Residue replacements in a minibinder against a Paracoccaceae NUDIX hydrolase

The target was a NUDIX hydrolase from Paracoccaceae.

Target sequence: MESERAFGGAKIILHCDGALVTHLRDDIPSIPFPNMWDLPGGGAEGSETPKGCALRETFEEYGLKIEPKRINWGRRYASLLRPNTDNWFFAAPITPEDIANIVFGEEGQYWQMMSFESYITHQNAVPHLQSQVRDFLAEEI

Starting binder sequence: QRLDFSPREIEILDNAFDFLRRFREKNGDLADFSSSDDSPSDRDLFEADNALADILALLEDAARRQ

Folding the sequences together gives this model.
């Protein structure tokens, strides 16, 4: 049953010392949530796994190569649009050295580390990602 | 029982609904995605799914404020 479900995409909380990697979405009227704070990740491509998707997007958007074993939390959220499909949300700790090595790509305006508290209360952050970050924080022990 | 949205939340909702309207105009009936040769791109599908998720998240946040 689990092996029969598709996935639409994946996002990831890359966090260090109570803060997470974010970027400001392009201010393009044709996309949802233009000029809002987003997390690393994107839509599925080819036959990749959900973790593979999140890590591919992390490399494309931030220049970071993160080993899959560093992902220590994950949750799937059923697609509201597509039957038998999940979107995945992961978390992985990163180091100050990882942060220093970020090379921000061409998609998006700017990146920054944002504290968890700032992200979940930010008026310009993507709402469903704020909800999913709250889920991560509630499950973190 | 009414849900109160801030002016900023209303802007986010308007953007999400406008995106979904354009998505439907481009791609037709949402129920047909799995069978069409002219199916939306995977990126467009993910973005539409995110717009729906954001509408739901804003509704849930507003309901919690009641």
């Amino acid at each position: 049953m689990e092996s029969e479900r598709a996935f639409g995409g994946a996002k990831i909380i890359l966090h260090c010392d109570g803060a997470l990697v974010t970027h400001l979405r392009d201010d393009i009227p044709s996309i949802p949530f233009p000029n809002m704070w987003d997390l690393p990740g994107g839509g599925a491509e080819g036959s990749e796994t959900p973790k593979g998707c999140a890590l591919r997007e992390t490399f494309e958007e931030y220049g970071l190569k993160i080993e899959p074993k560093r992902i220590n939390w994950g949750r799937r959220y059923a697609s509201l649009l597509r039957p038998n499909t999940d979107n995945w949300f992961f978390a992985a700790p990163i180091t100050p050295e990882d942060i220093a090595n970020i090379v921000f790509g061409e998609e998006g305006q700017y990146w920054q580390m944002m504290s968890f508290e700032s992200y979940i209360t930010h008026q310009n952050a993507v709402p469903h990602l704020q909800s999913q970050v709250r889920d991560f924080l509630a499950e973190e022990i | 029982q009414r849900l109160d949205f801030s002016p900023r939340e209303i802007e986010i909702l308007d953007n999400a609904f406008d995106f979904l309207r354009r998505f439907r105009e481009k791609n037709g009936d949402l129920a047909d995605f799995s069978s069409s040769d002219d199916s939306p791109s995977d990126r467009d599908l993910f973005e539409a799914d995110n717009a729906l998720a954001d509408i739901l998240a804003l509704l849930e946040d507003a309901a919690r404020r009641q």

All structures were modeled, and the effects on binding are predictions that have not been tested experimentally.

The first candidate, Ala53→Asn/Leu58→Val, was expected to be a weaker binder than the starting design and was not kept. Asn53 preserved alanine's contact with target His128 and also reached Leu80, whereas Val58 only grazed target Pro127, against which leucine had rested. Either the shorter hydrophobic side chain or the partial burial of a polar amide could have been responsible.

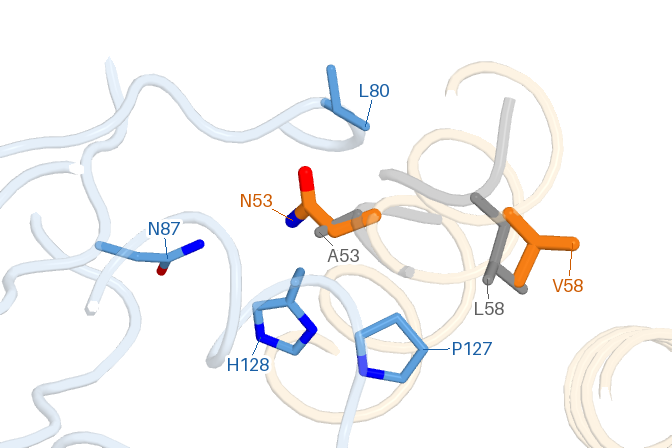
Ala53→Asn/Leu58→Val, with old side chains in gray, new ones in orange, and target Leu80, Asn87, Pro127 and His128 in blue. Dashes in these pictures mark polar contacts in a single prediction; a bond that most other predictions lack is treated as absent in the text.

Arg8→Ala/Arg22→Lys left predicted binding about the same, and the starting design was retained. Ala8 lost arginine's hydrogen bond to target Asn124. Arg22 had lain against target Ser30 and hydrogen-bonded to its backbone, while lysine found no lasting partner. These contacts from the binder's first helix appeared to contribute little.

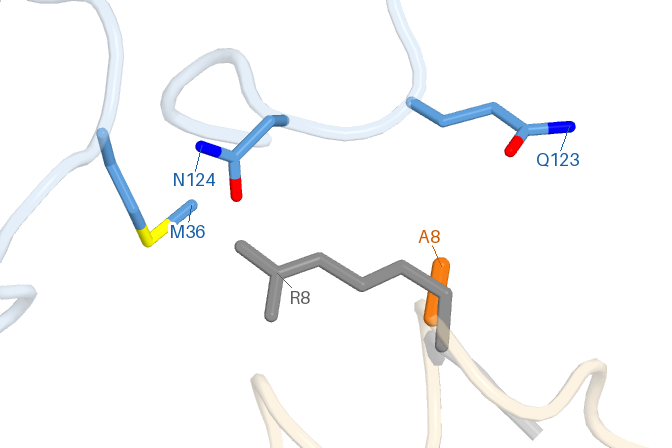
Arg8→Ala with target Met36, Gln123 and Asn124.

With Ala16→Trp/Leu30→Asn, a much weaker binder was expected, and the pair was discarded. Unlike alanine, Trp16 reached target Pro32 and Phe33, but binder Asn15 lost its hydrogen bond to the Phe33 backbone. Binder position 30 had no persistent target contact before or after. The bulky indole may have disturbed the fit, or losing leucine may have destabilized the binder's own fold.

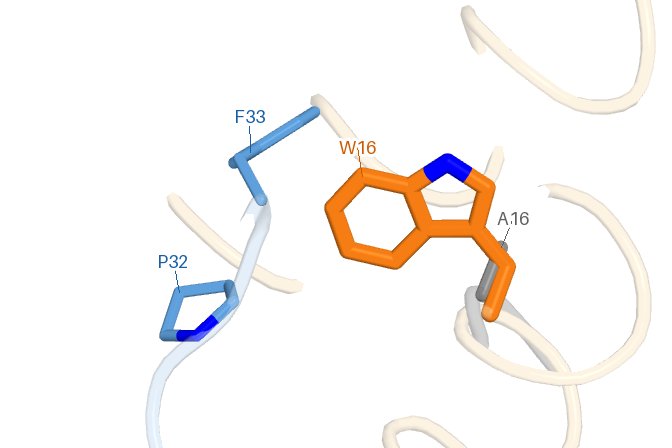
Ala16→Trp beside target Pro32 and Phe33.

Leu52→Asn was expected to bind about as well as the starting design and was not adopted. Leucine, in the binder's second helix, had touched target Leu80 and Leu81, and asparagine kept only Leu80, suggesting that full coverage of this hydrophobic patch was not essential.

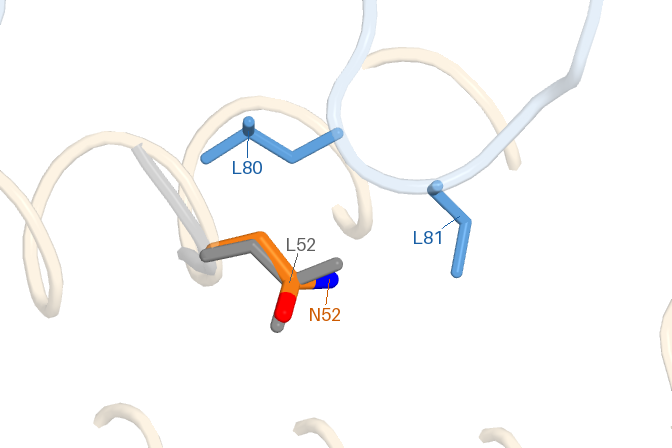
Leu52→Asn with target Leu80 and Leu81.

The Asp61→Arg candidate was expected to be a stronger binder and became the best design so far. Aspartate's salt bridge with target Arg134 gave way to arginine lying against target Pro127 and hydrogen-bonding to its backbone and to Gln130. Binder Arg64 also ceased to sit near the like-charged target Arg134, while binder Arg22 no longer rested on target Ser30. Arginine's reach and hydrogen-bond donors probably suited this site, and reduced repulsion may have helped.

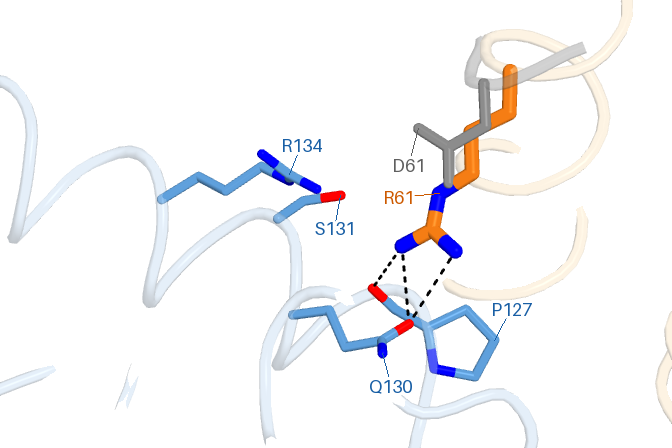
Asp61→Arg with target Pro127, Gln130, Ser131 and Arg134.

Adding Arg43→Val/Phe46→His to that design weakened predicted binding, so neither replacement was kept. Val43 lost the salt bridge to target Glu107. Phe46 had contacted target Gly8, Gly9, Lys11, Gly42, Gly43 and Asn87, of which histidine retained only Gly42 and Gly43, and binder Asn50 lost its hydrogen bond to target His128. A smaller, more polar ring may have filled the glycine-lined site poorly, although the two replacements were not separated.

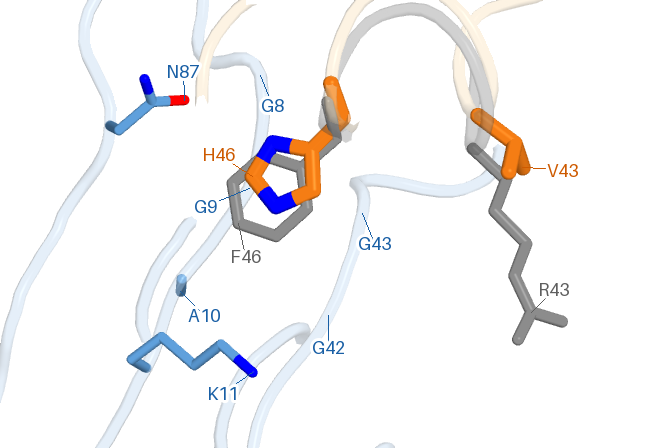
Arg43→Val/Phe46→His with target Gly8, Gly9, Lys11, Gly42, Gly43 and Asn87.

A stronger binder was expected from Asn50→Gly/Asp54→Ser, and both replacements joined Arg61 in the best design so far. Asn50 had touched target Phe33 and His128 and hydrogen-bonded to the latter; glycine bonded to His128 through its own backbone. Ser54 preserved aspartate's hydrogen bonds to target His128 and its packing against Phe33 and Pro127, but no longer pressed on the histidine. Elsewhere, binder Phe19 gained target Ile31, binder Asn15 lost target Phe33 and Pro34, and binder Phe46 lost target Gly8. Smaller residues may have eased crowding around the histidine, though neither could be credited alone.

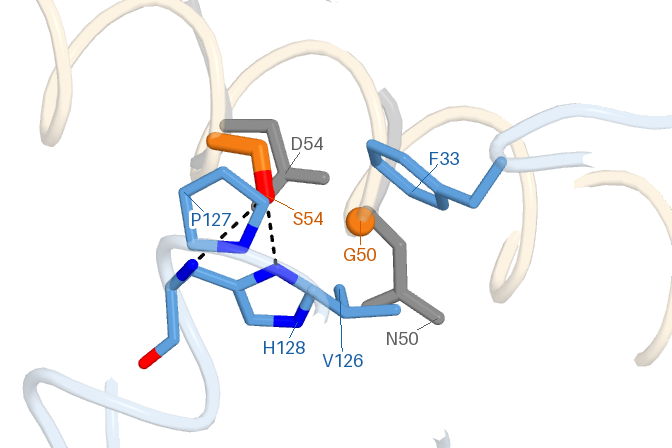
Asn50→Gly/Asp54→Ser with target Phe33, Val126, Pro127 and His128.

Leu58→Phe was expected to be a weaker binder than this new design, and leucine stayed. Both side chains lay against target Pro127, and binder Asn15 regained contact with target Pro34, so the contacts did not explain the decline. The rigid ring may simply have fitted less well.

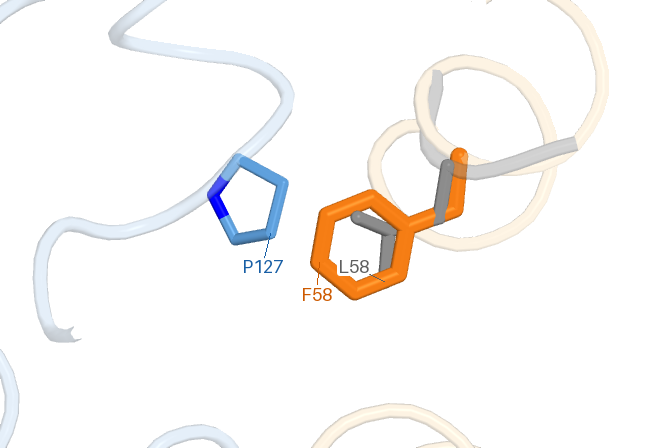
Leu58→Phe beside target Pro127.

With Asp42→Pro, predicted binding hardly changed, and the replacement was not carried forward. Proline gave up a salt bridge with target Arg82 and only brushed Gly43 and Ala44. Binder Asn15 and Arg22 gained hydrogen bonds to the backbones of target Phe33 and Ser30, respectively, possibly offsetting the loss.

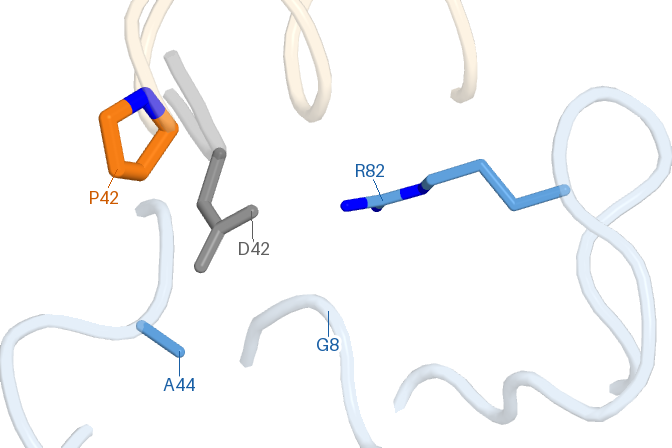
Asp42→Pro with target Gly8, Ala44 and Arg82.

The Ala16→Leu candidate was expected to be a comparable binder and was set aside. Leucine reached target Pro32 and Phe33, and binder Asn15 gained contacts along the same loop. However, binder Ile12, Phe19 and Arg22 lost their contacts with target Pro127, Ile31 and Pro29, respectively. As in the tryptophan candidate, added bulk here seemed to trade existing contacts for new ones.

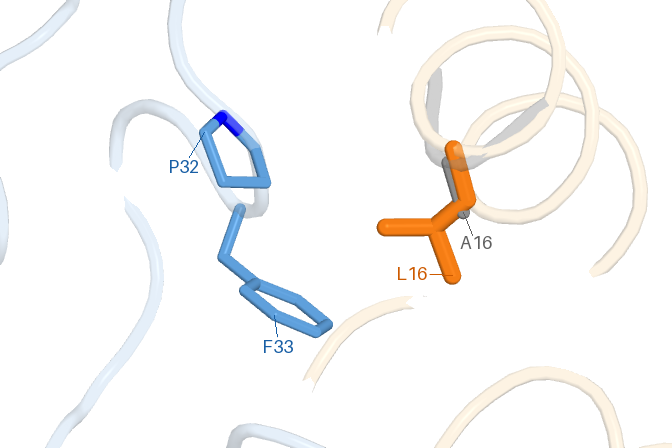
Ala16→Leu beside target Pro32 and Phe33.

Arg8→Ala/Phe19→Tyr made no clear difference to expected binding, leaving the best design so far in place. The hydrogen bond to target Asn124 disappeared again, while tyrosine covered target Ile31 and Pro32 as phenylalanine had.

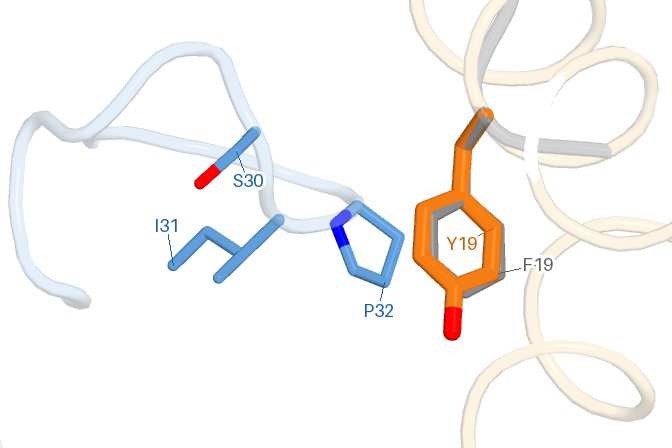
Phe19→Tyr with target Ser30, Ile31 and Pro32.

For Ala57→Val, the prediction was a binder of similar strength, and alanine was retained. Both residues sat against target Pro127 and His128, so the extra methyl groups were accommodated without reaching new partners. Binder Asn15 regained target Pro34.

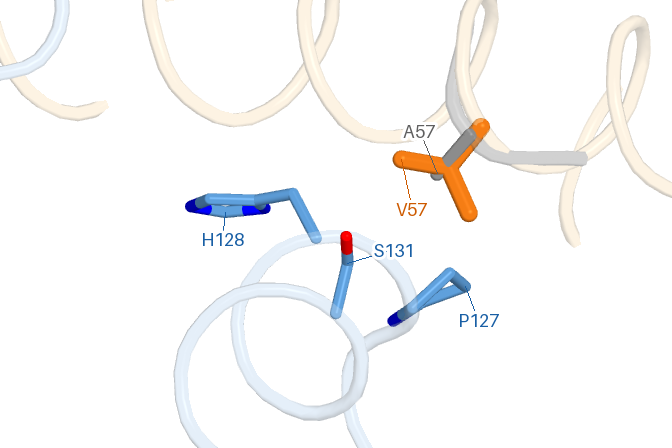
Ala57→Val with target Pro127, His128 and Ser131.

On its own, Phe19→Tyr was expected to be neither a stronger nor a weaker binder and was not kept. The ring still met target Ile31 and Pro32, and binder Asn15 recovered its contacts with target Phe33 and Pro34. The hydroxyl apparently added little to what the aromatic ring supplied.

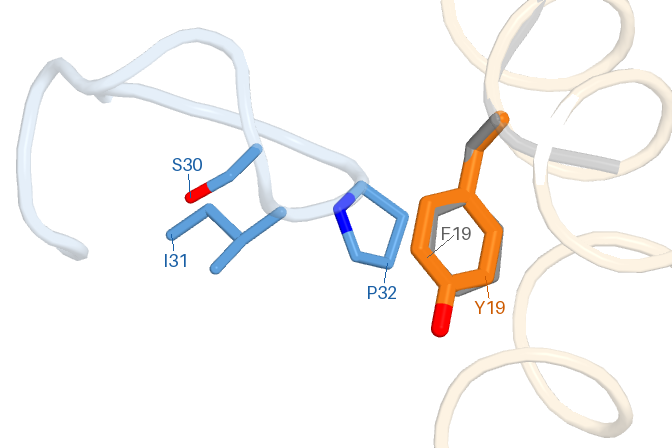
Phe19→Tyr near target Ser30, Ile31 and Pro32.

Arg8→Ala alone roughly matched the best design so far in predicted strength without displacing it. Alanine lost the hydrogen bond to target Asn124 and only skimmed Gln123, while binder Asn15 again engaged target Phe33 and Pro34. Together with the paired candidates, this suggested that the arginine was dispensable.

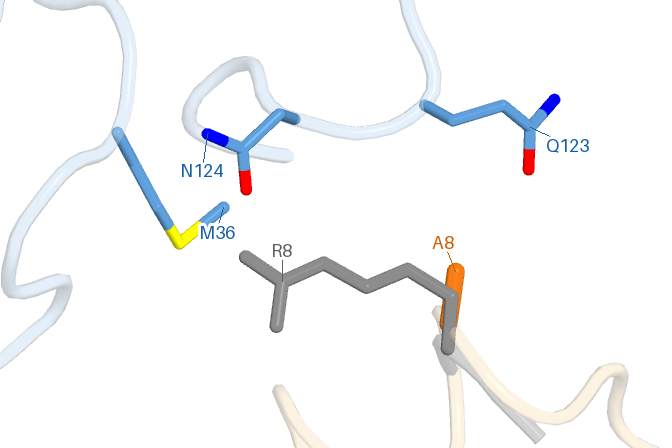
Arg8→Ala near target Met36, Gln123 and Asn124.

With Ile10→Arg, expected binding stayed roughly level, and isoleucine remained. Neither side chain made sustained contact with the target. Binder Ile12 gained target Phe33 and binder Asn15 regained target Phe33 and Pro34, without evident benefit.

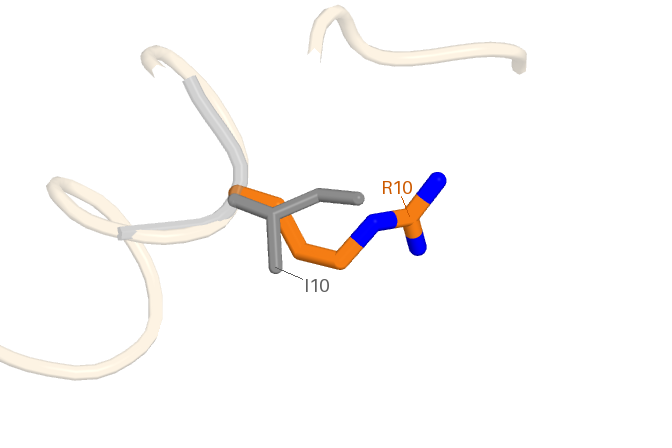
Ile10→Arg, with no target residue near enough to be drawn.

Arg43→Gln was expected to be a nearly equivalent binder and was not adopted. The salt bridge to target Glu107 was exchanged for a hydrogen bond to the backbone of target Gly43. A positive charge thus seemed unnecessary here. This pointed toward histidine as the liability in Arg43→Val/Phe46→His, although valine could not have offered glutamine's side-chain hydrogen bond.

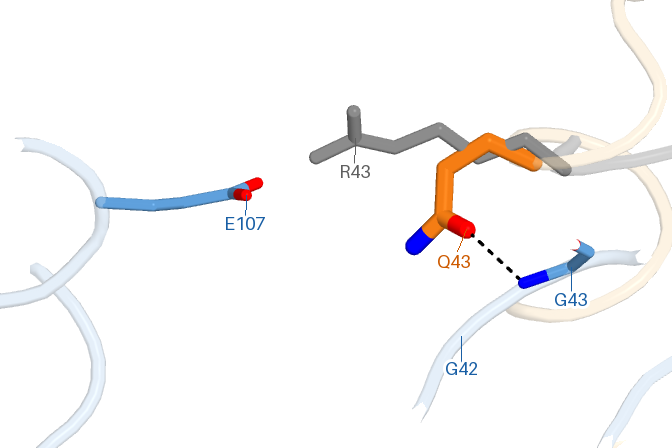
Arg43→Gln with target Gly42, Gly43 and Glu107.

Arg24→Glu/Ala57→Val had little effect on predicted binding and was also left out. Binder position 24 had no stable target contact with either charge, and Val57 kept alanine's contacts with target Pro127 and His128. Binder Asn15 gained packing against target Pro32 and hydrogen bonds to the Ile31 and Phe33 backbones, again with no apparent advantage.

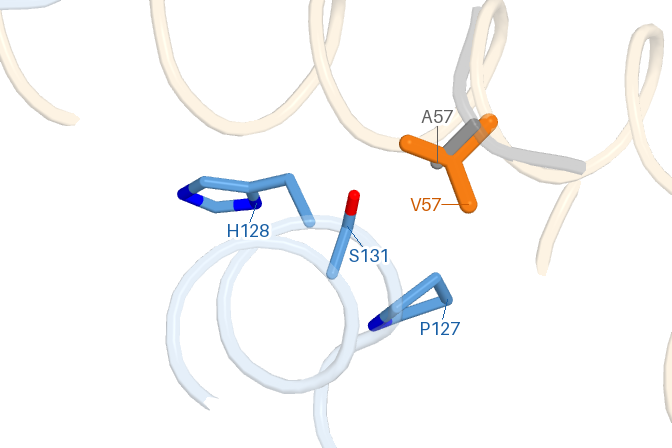
Ala57→Val near target Pro127, His128 and Ser131.

From Phe19→Tyr/Asp37→Glu, a binder of much the same strength was expected, and neither replacement was retained. Tyrosine once more reproduced phenylalanine's packing against target Ile31 and Pro32. Position 37, in a binder loop, made no lasting contact with the target even with the longer acidic side chain.

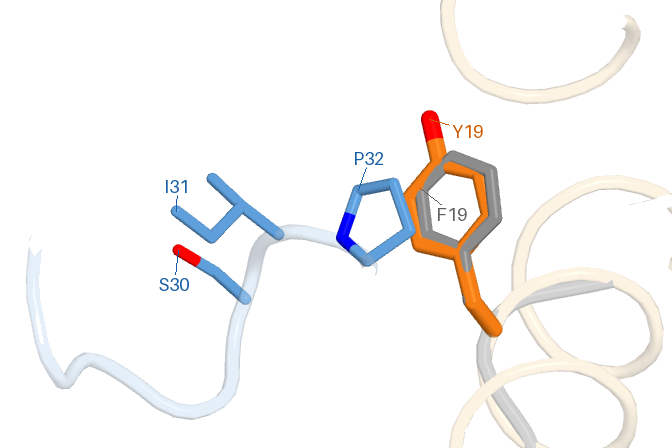
Phe19→Tyr beside target Ser30, Ile31 and Pro32.

The Phe46→Tyr candidate was expected to bind about as strongly as the best design so far, so phenylalanine stayed. Tyrosine retained target Gly9, Lys11, Gly42, Gly43 and Asn87 and added Gly8. Glycines leave the backbone exposed to a flat ring, and either six-membered ring appeared to cover this surface more fully than histidine had.

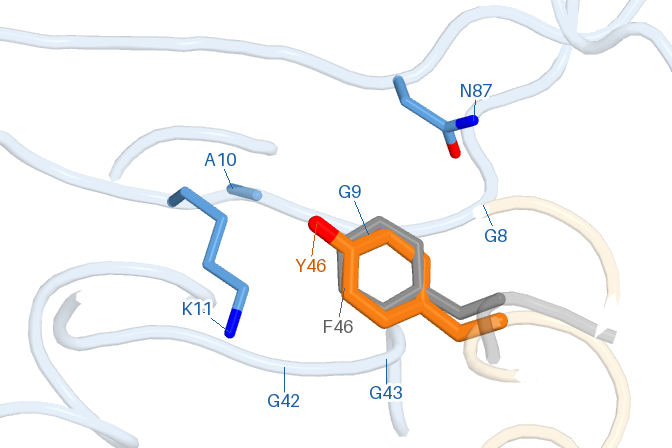
Phe46→Tyr with target Gly8, Gly9, Lys11, Gly42, Gly43 and Asn87.

The best design overall carried Asn50→Gly/Asp54→Ser/Asp61→Arg. It was expected to be a much stronger binder than the starting design, and its interface was predicted with confidence.

Final binder sequence: QRLDFSPREIEILDNAFDFLRRFREKNGDLADFSSSDDSPSDRDLFEADGALASILALLERAARRQ

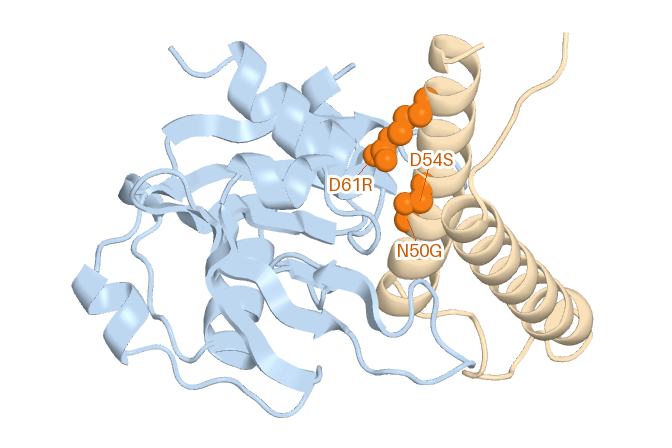
The final complex, with the target in pale blue, the binder in pale orange, and side chains that differ from the starting design as orange spheres.

Taken together, the predictions favored an interface carried mainly by the binder's second helix, with both gains arising around target Pro127 and His128. There they preferred small residues at binder positions 50 and 54, glycine and serine as a pair, and a long hydrogen-bond donor, arginine, at 61. Alanine or valine served at binder position 57, and leucine fared best of the residues tried at 58. The target's glycine-lined site accepted phenylalanine or tyrosine at binder position 46, and arginine or glutamine served at 43. Binder Glu47 formed a salt bridge with target Arg25, and binder Asp49 hydrogen-bonded to target Ser79, Asn87 and the Leu80 and Leu81 backbones, but neither was varied. In the binder's first helix, phenylalanine or tyrosine at 19 covered target Ile31 and Pro32, and no replacement in that helix improved expected binding.

The predictions argued against phenylalanine at binder position 58 and against the pairs Ala53→Asn/Leu58→Val, Arg43→Val/Phe46→His and, most strongly, Ala16→Trp/Leu30→Asn, whose members were not tried singly. On the whole, they appeared to favor an uncrowded, hydrogen-bonded fit around target Pro127 and His128 over added hydrophobic bulk.